# Tuning a nanobody against a DUF2891 protein

Target, a DUF2891 domain-containing protein from Bdelloidea (possibly a single domain of it): MYRRFASLALSCVHREYPNKIAHVLVSDSDAQPPRQLTPAFYGCFDWHSAVHGHWLLARLARIDTTLAAECREALGKSFTKEKLLDEVKYISSDQRQTFERPYGLAWFLQLATELDEWAQEEKEITAEKRI

Starting nanobody (VHH): QVQLQESGGGLVQPGGSLRLSCAASGDFHFHGLVGWYRQAPGHQRELVAVKISPVITAYTESVKGRFTISRDNARKMVYLQMNSLKPEDTAVYYCNAIGADRGGGPNEVYNYWGQGTQVTVSS

Computed backbone of the complex, before any changes:
Amino acid sequence: MYRRFASLALSCVHREYPNKIAHVLVSDSDAQPPRQLTPAFYGCFDWHSAVHGHWLLARLARIDTTLAAECREALGKSFTKEKLLDEVKYISSDQRQTFERPYGLAWFLQLATELDEWAQEEKEITAEKRI
Amino acid sequence: QVQLQESGGGLVQPGGSLRLSCAASGDFHFHGLVGWYRQAPGHQRELVAVKISPVITAYTESVKGRFTISRDNARKMVYLQMNSLKPEDTAVYYCNAIGADRGGGPNEVYNYWGQGTQVTVSS
């Protein structure tokens, strides 16, 4: 069951097309491929679906250790420092004040919470093994 | 109504240090993305630093190794430690956060901005 859910997210999080972008173009730089505009979250048809897919990968990696390596690899491809900087620049520009608000941003917050919980869980497991 | 307020700006000599702070009004908690931006006169506002989680932190190239973003959830504060300051770091610095006022619940997740604090690095 969990492997099927992981396969769905893995199949789309890095598949750029088909894609829907709805934003105001103020210059040629806004007319770029999805992975240039939002390089962390360019798959799964639209931005919030890509965010949700990444959340699912993080969640499944935590609850099924047989999936953890595949999910970590996919998350690592998306969550590089360069990609995240570019992502934040895009969503924080003046012409994007209403970008994915509130639905997509709520999923982004949920993803951040999932990653924080995952990091804390890893610390606790490591501490228990040190005896 | 959530408002972010920066503090800690000022005048400093090249090579000096400043620590910027960002506080939120109301029941807002810095659980999601937090960041710092800056804007020099005649320039577009640019990203300086962003923190999404304890392990996901990124900086624009010009400040790597000199600036450190941090978050203190117990005090509900976000900080930017700025070391080895240069004249080109002169700008108004803005705090940014994606999150929710706890009284508003999940449907009140927004991208919030502070008012800005001036940092001036002069010889």

The site was largely helical, with hydrophobic target residues such as Leu85, Val88, Leu105 and Phe108 alongside a polar loop carrying Asp94, Gln97 and Arg101. The nanobody met it with all three complementarity-determining regions (CDRs) and part of its framework. Numbering is sequential along each chain and follows no antibody scheme.

All structures and effects on binding described here were computed predictions, not laboratory measurements. Each design was built on the best one so far, called the baseline, and compared with it.

## 1. A58V

A58V ranked lower than the starting nanobody and was dropped. In CDR2, Ala58 had rested against target Lys81 and Leu85, but with valine the complex could not be modelled reliably. The branched side chain may have been hard to accommodate in this particular background.

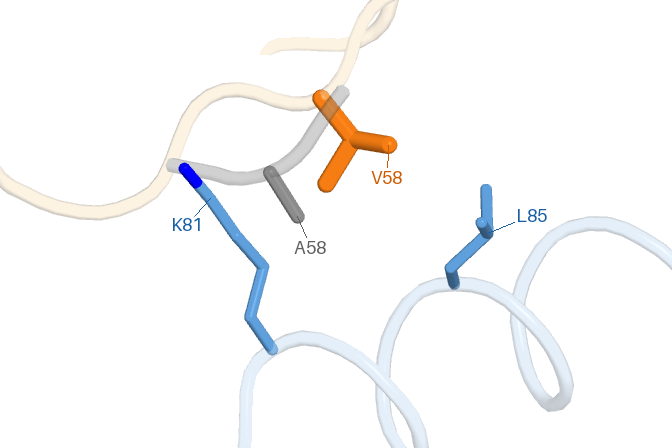
A58V beside target Lys81 and Leu85, with the old side chain in gray, the new one in orange and target residues in blue. Only one of the repeated predictions is pictured each time, with dashes for its possible hydrogen bonds; the discussion ignores those that don't recur across predictions.

## 2. A58F/G99F/V109Y/N111S

A58F/G99F/V109Y/N111S was predicted to be damaging, so the baseline stayed. Binder Val109 had lain against target Leu105, Ala106 and Leu109, while binder Gly99 and Asn111 only grazed the surface. No dependable binding mode emerged. Three new aromatic rings may have crowded the interface, though no single mutation could be blamed.

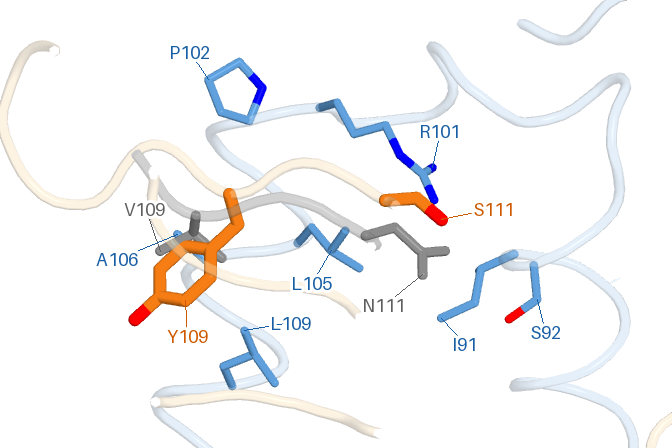
V109Y and N111S with target residues including Ile91, Ser92, Leu105 and Leu109.

## 3. Y59S

Y59S ranked far higher and became the baseline. Tyrosine and serine at this CDR2 position both merely brushed target Leu85. Elsewhere, binder Ser53 gained contact with target Leu115, and binder Tyr110 formed a hydrogen bond to target Arg101. The benefit was probably indirect, with removal of the ring perhaps letting the loops settle differently.

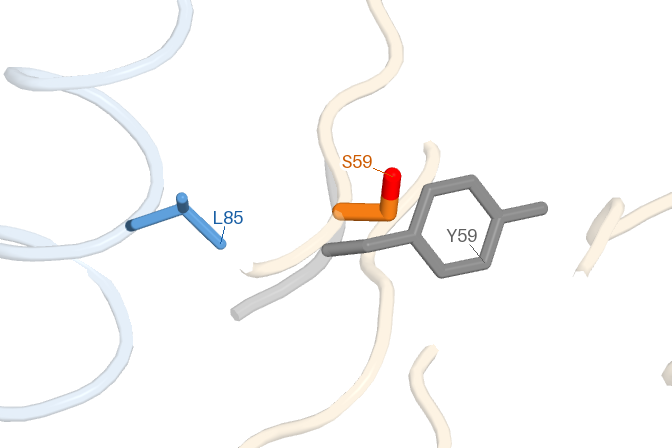
Y59S beside target Leu85.

## 4. V55L/A58V/A100V/V109D

V55L/A58V/A100V/V109D was expected to enhance affinity, and all four mutations were carried forward. The nanobody shifted on the target. In CDR2, Leu55 reached target Asp116 through packing and a backbone hydrogen bond, where Val55 had made no steady contact, and Val58 nestled against target Leu84, Leu85 and Val88. In CDR3, Val100 took over target Leu105 and Ala106 from binder position 109, whose new aspartate only skimmed target Gln97. Binder Ser53 moved from target Leu115 to Ala112.

The credit belonged to the set. A58V had been unfavorable alone in the starting sequence, a reminder that a mutation's effect may depend on its surroundings.

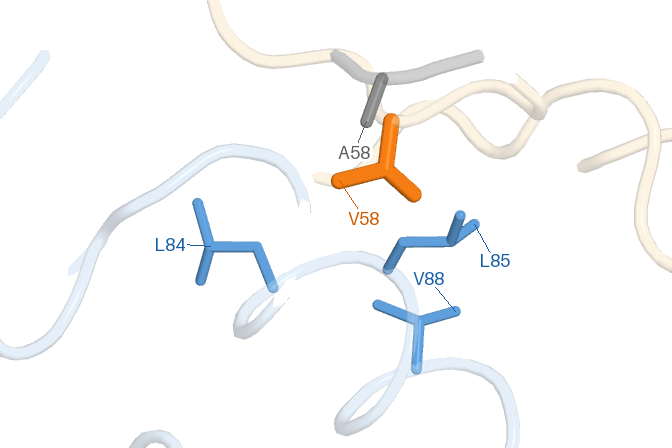
A58V with target Leu84, Leu85 and Val88, the old binder superimposed on the new pose.

## 5. G32V/S59G/G99S/Y110P

G32V/S59G/G99S/Y110P ranked below the baseline. Binder Val32 reached target Phe108 and Leu109, binder Ser99 made a backbone hydrogen bond to target Arg101, and binder Pro110 added contact with target Gln97. However, binder Leu33 left target Phe108, and the salt bridge from binder Arg45 to target Asp94 disappeared. These losses may have outweighed the gains.

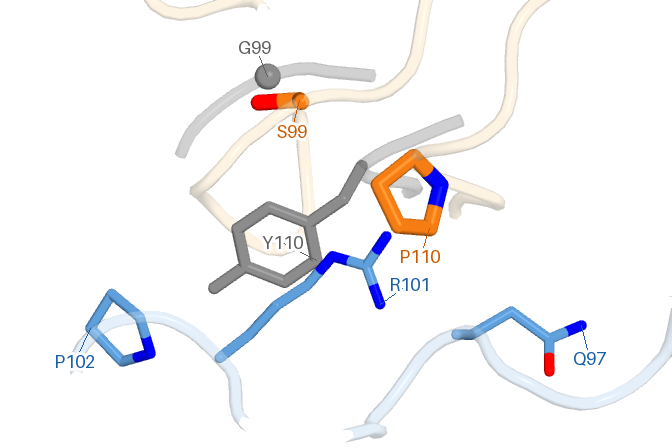
Y110P and G99S near target Gln97, Arg101 and Pro102.

## 6. I52F

I52F was predicted to be severely damaging. Ile52 of CDR2 had sat against target Val88 and Phe108, and the mutant could not be placed with confidence. Phenylalanine is also hydrophobic, but its broad, rigid ring probably fitted this space poorly.

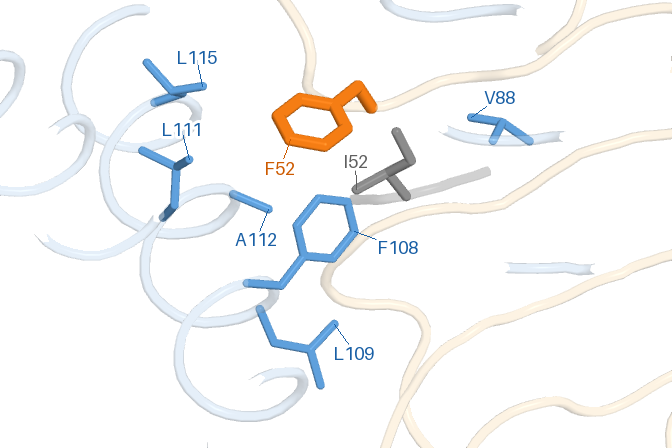
I52F among target residues including Val88, Phe108 and Ala112.

## 7. S59E

S59E was predicted to be tolerated, ranking about level, and serine was kept. Glutamate likewise made only glancing contact with target Leu85, consistent with a peripheral position able to accept a charge. New contacts from binder Val100 to target Pro102, and from binder Tyr110 to target Gln97 and Thr98, brought no clear benefit.

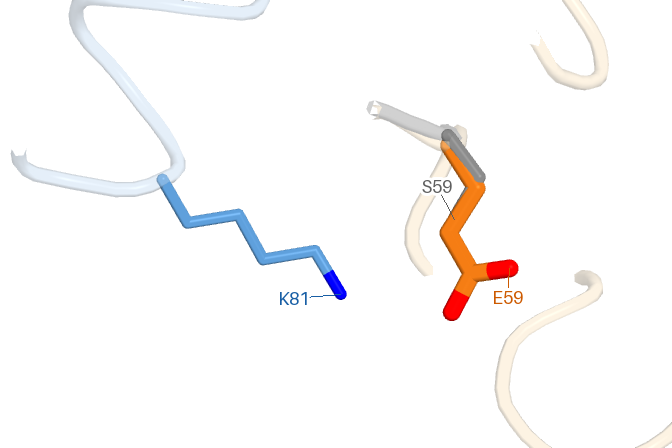
S59E shown with target Lys81.

## 8. G32W/L33G/S59L/N96H

G32W/L33G/S59L/N96H ranked far lower and gave no reliable complex. Of the replaced residues, only Leu33 in CDR1 had been closely engaged, touching target Val88, Phe108 and Leu109. Losing that side chain was a plausible cause, but its effect could not be separated from the other mutations.

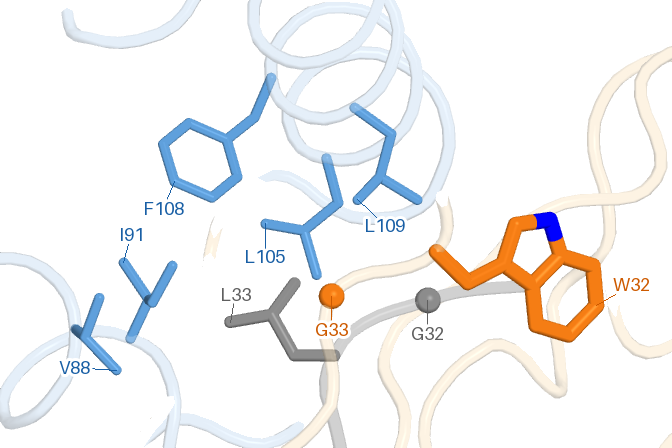
L33G and G32W with target residues including Val88, Phe108 and Leu109.

## 9. L33V

L33V was expected to reduce affinity sharply. The shorter side chain kept target Val88 but no longer reached Phe108 or Leu109. Binder Val58 also lost target Val88, and binder Asn111 parted from target Gln97 and Arg101. Hydrophobic character alone seemed insufficient here without leucine's reach.

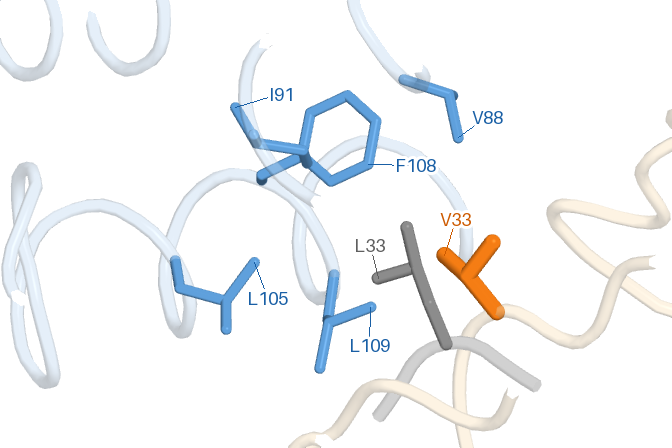
L33V facing target Val88, Ile91, Leu105, Phe108 and Leu109.

## 10. S59Y/I98L/V100T/D109E

S59Y/I98L/V100T/D109E fell far below the baseline. Binder Leu98 still met target Ser92, and binder Thr100 still met target Leu105 and Ala106. Binder Glu109 reached target Arg101, while binder Val58 traded target Val88 for Lys81. These modest changes did not explain so large a drop. Restoring binder Tyr59 was one suspect, given design 3, and placing threonine's hydroxyl on a nonpolar patch was another.

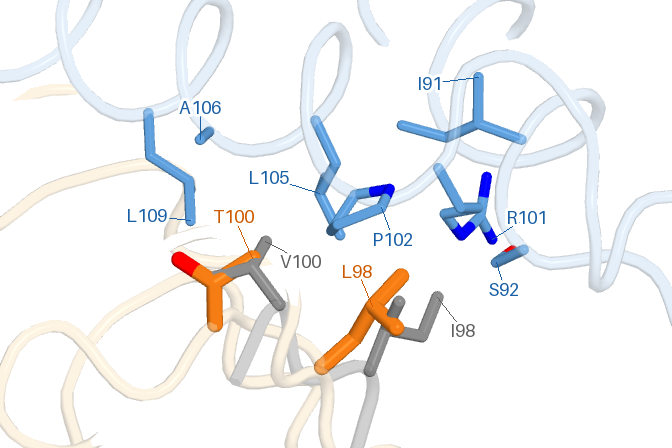
V100T and I98L with target residues including Ser92, Leu105 and Ala106.

## 11. I52T

With I52T, the design ranked far lower. A smaller, polar side chain replaced the isoleucine that had covered target Val88 and Phe108, and no convincing arrangement was found. Together with I52F, this suggested that the position needed both nonpolar character and a suitable shape.

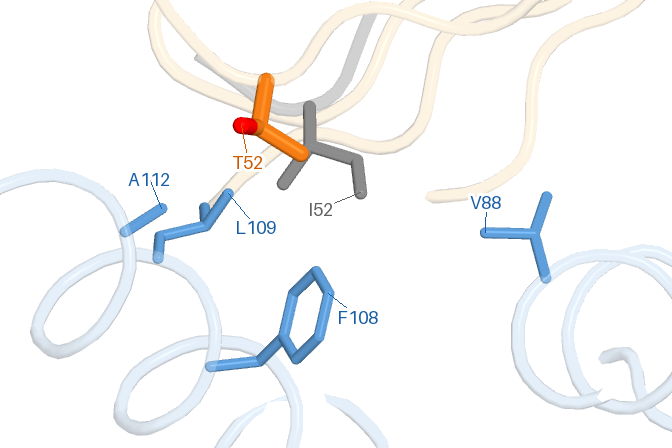
I52T near target Val88, Phe108, Leu109 and Ala112.

## 12. H31I/V50F/I52W/S53H

H31I/V50F/I52W/S53H was predicted to be highly damaging, and the binding mode became uncertain. Binder Val50 and Ile52 had shared target Val88, while binder Ser53 had touched target Ala112 and hydrogen-bonded to Asp116. Enlarging all three probably overfilled the CDR2 interface. Binder His31 had made only marginal contact.

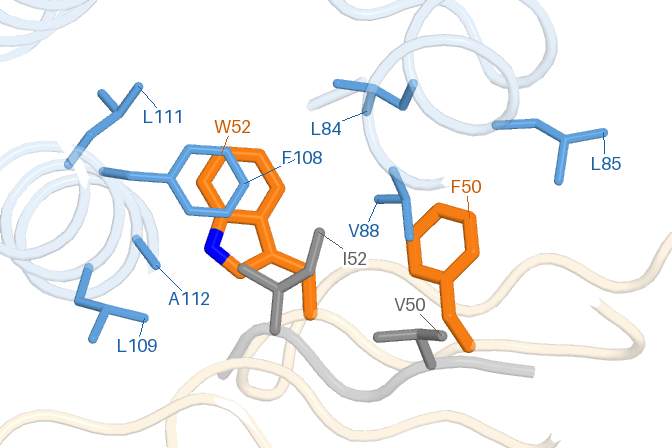
I52W and V50F with target residues including Leu84, Val88 and Phe108.

## 13. S53T/L55W/V100F/Y110P

S53T/L55W/V100F/Y110P ranked lower, with the nanobody in a different pose. Binder Thr53 and Trp55 met target Leu115 in place of the earlier hydrogen bonds to Asp116, and the tryptophan extended to target Trp118 and Ala119. In CDR3, Phe100 lay on target Leu109 and Pro110 on target Leu105. The new hydrophobic contacts apparently did not compensate for the lost arrangement.

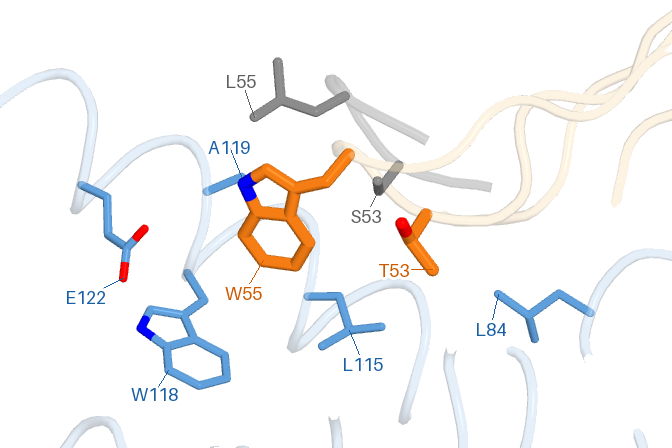
L55W and S53T with target residues including Leu115, Trp118 and Ala119, the old binder superimposed on the new pose.

## 14. P54E

P54E was predicted to be advantageous and entered the baseline. Binder Pro54 had scarcely reached target Asp116, whereas Glu54 formed a backbone hydrogen bond to it. Proline lacks a backbone NH, so the gain may have owed more to removing proline than to adding a charge near an aspartate.

Binder Thr57 also gained a backbone hydrogen bond to target Lys81, which no longer sat close to the similarly charged binder Lys64. Binder Leu33 exchanged target Val88 for Ile91, and binder Asp109 replaced Tyr110 against target Arg101.

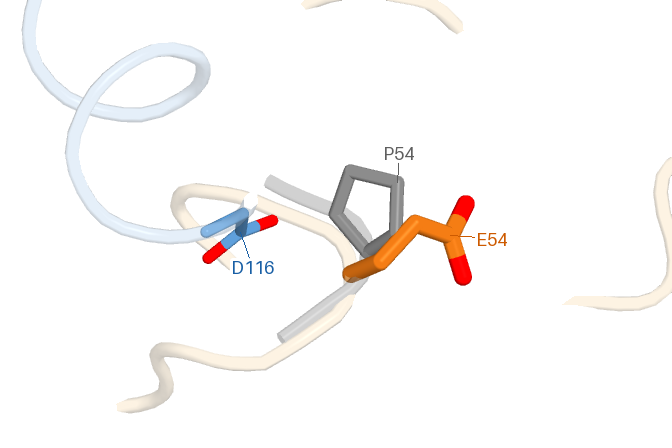
P54E beside target Asp116.

## 15. I98K

I98K left the ranking essentially unchanged and was not adopted. Lysine kept this CDR3 position's contact with target Ser92, perhaps through the nonpolar stretch of its side chain. Elsewhere, binder Ile56 gained target Ala112 and binder Leu33 lost target Ile91.

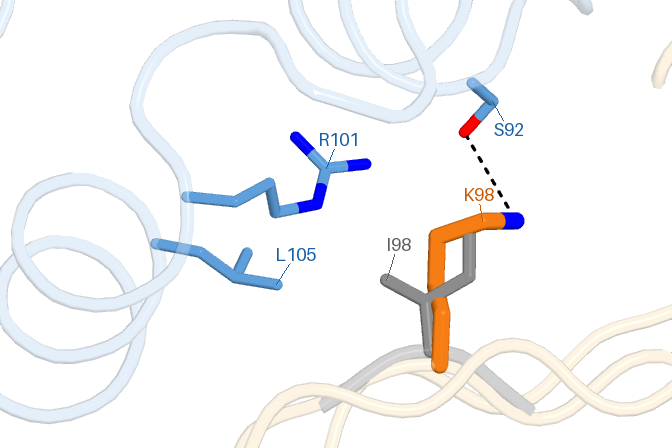
I98K with target Ser92, Arg101 and Leu105.

## 16. D109E

D109E was predicted to be neutral, so aspartate stayed. Binder Asp109 had touched target Arg101 and Pro102, while glutamate retained only the arginine. Both offered a negative charge near that positive residue, which may explain why the extra length mattered little.

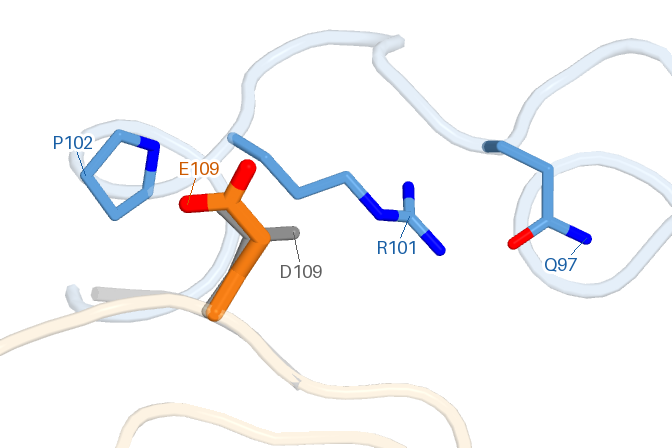
D109E near target Gln97, Arg101 and Pro102.

## 17. L33V

L33V, now made in the baseline containing P54E, ranked far lower. Valine kept target Phe108 and picked up Val88, but lost Ile91 and Leu109. Binder Leu47, Thr57 and Val58 each lost a contact too, and a new salt bridge from binder Glu61 to target Lys81 did not rescue the design. The preference for leucine thus held in both backgrounds.

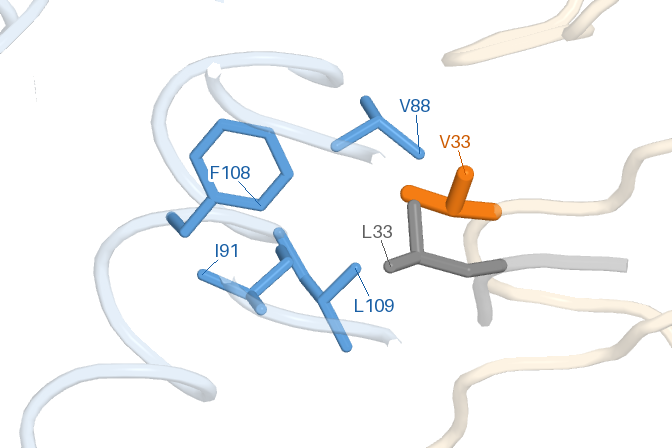
L33V facing target Val88, Ile91, Phe108 and Leu109.

## The final design

Design 14 was the best overall and ranked far higher than the start, with a confidently predicted interface. It carried P54E/V55L/A58V/Y59S/A100V/V109D.

Final sequence: QVQLQESGGGLVQPGGSLRLSCAASGDFHFHGLVGWYRQAPGHQRELVAVKISELITVSTESVKGRFTISRDNARKMVYLQMNSLKPEDTAVYYCNAIGVDRGGGPNEDYNYWGQGTQVTVSS

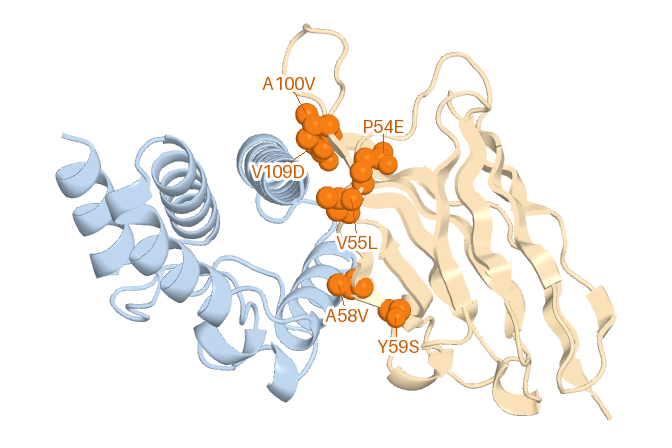
The whole final complex, with the target in pale blue, the binder in pale orange and side chains that differ from the start as orange spheres.

## What this target wants from a binder

The predictions favored medium-sized aliphatic side chains against the target's hydrophobic helices. The clearest requirements were binder Leu33, against target Ile91, Phe108 and Leu109, and binder Ile52, against target Val88 and Phe108. Binder Leu47, Val50 and Val58 covered the region around target Val88, while binder Val100 covered target Pro102, Leu105 and Ala106, although their individual benefits were not established.

Polar contacts bordered this core. Binder Ser53 hydrogen-bonded to target Asp116, joined by backbone hydrogen bonds from binder Glu54 and Leu55. Framework Tyr37 and Arg45 paired with target Ser92 and Asp94, respectively. The models preferred serine or glutamate to tyrosine at binder position 59, and accepted isoleucine or lysine at 98 and either acidic residue at 109.

The predictions argued against shortening binder Leu33, making position 52 aromatic or polar, keeping proline at 54, or introducing several bulky rings into the interface at once.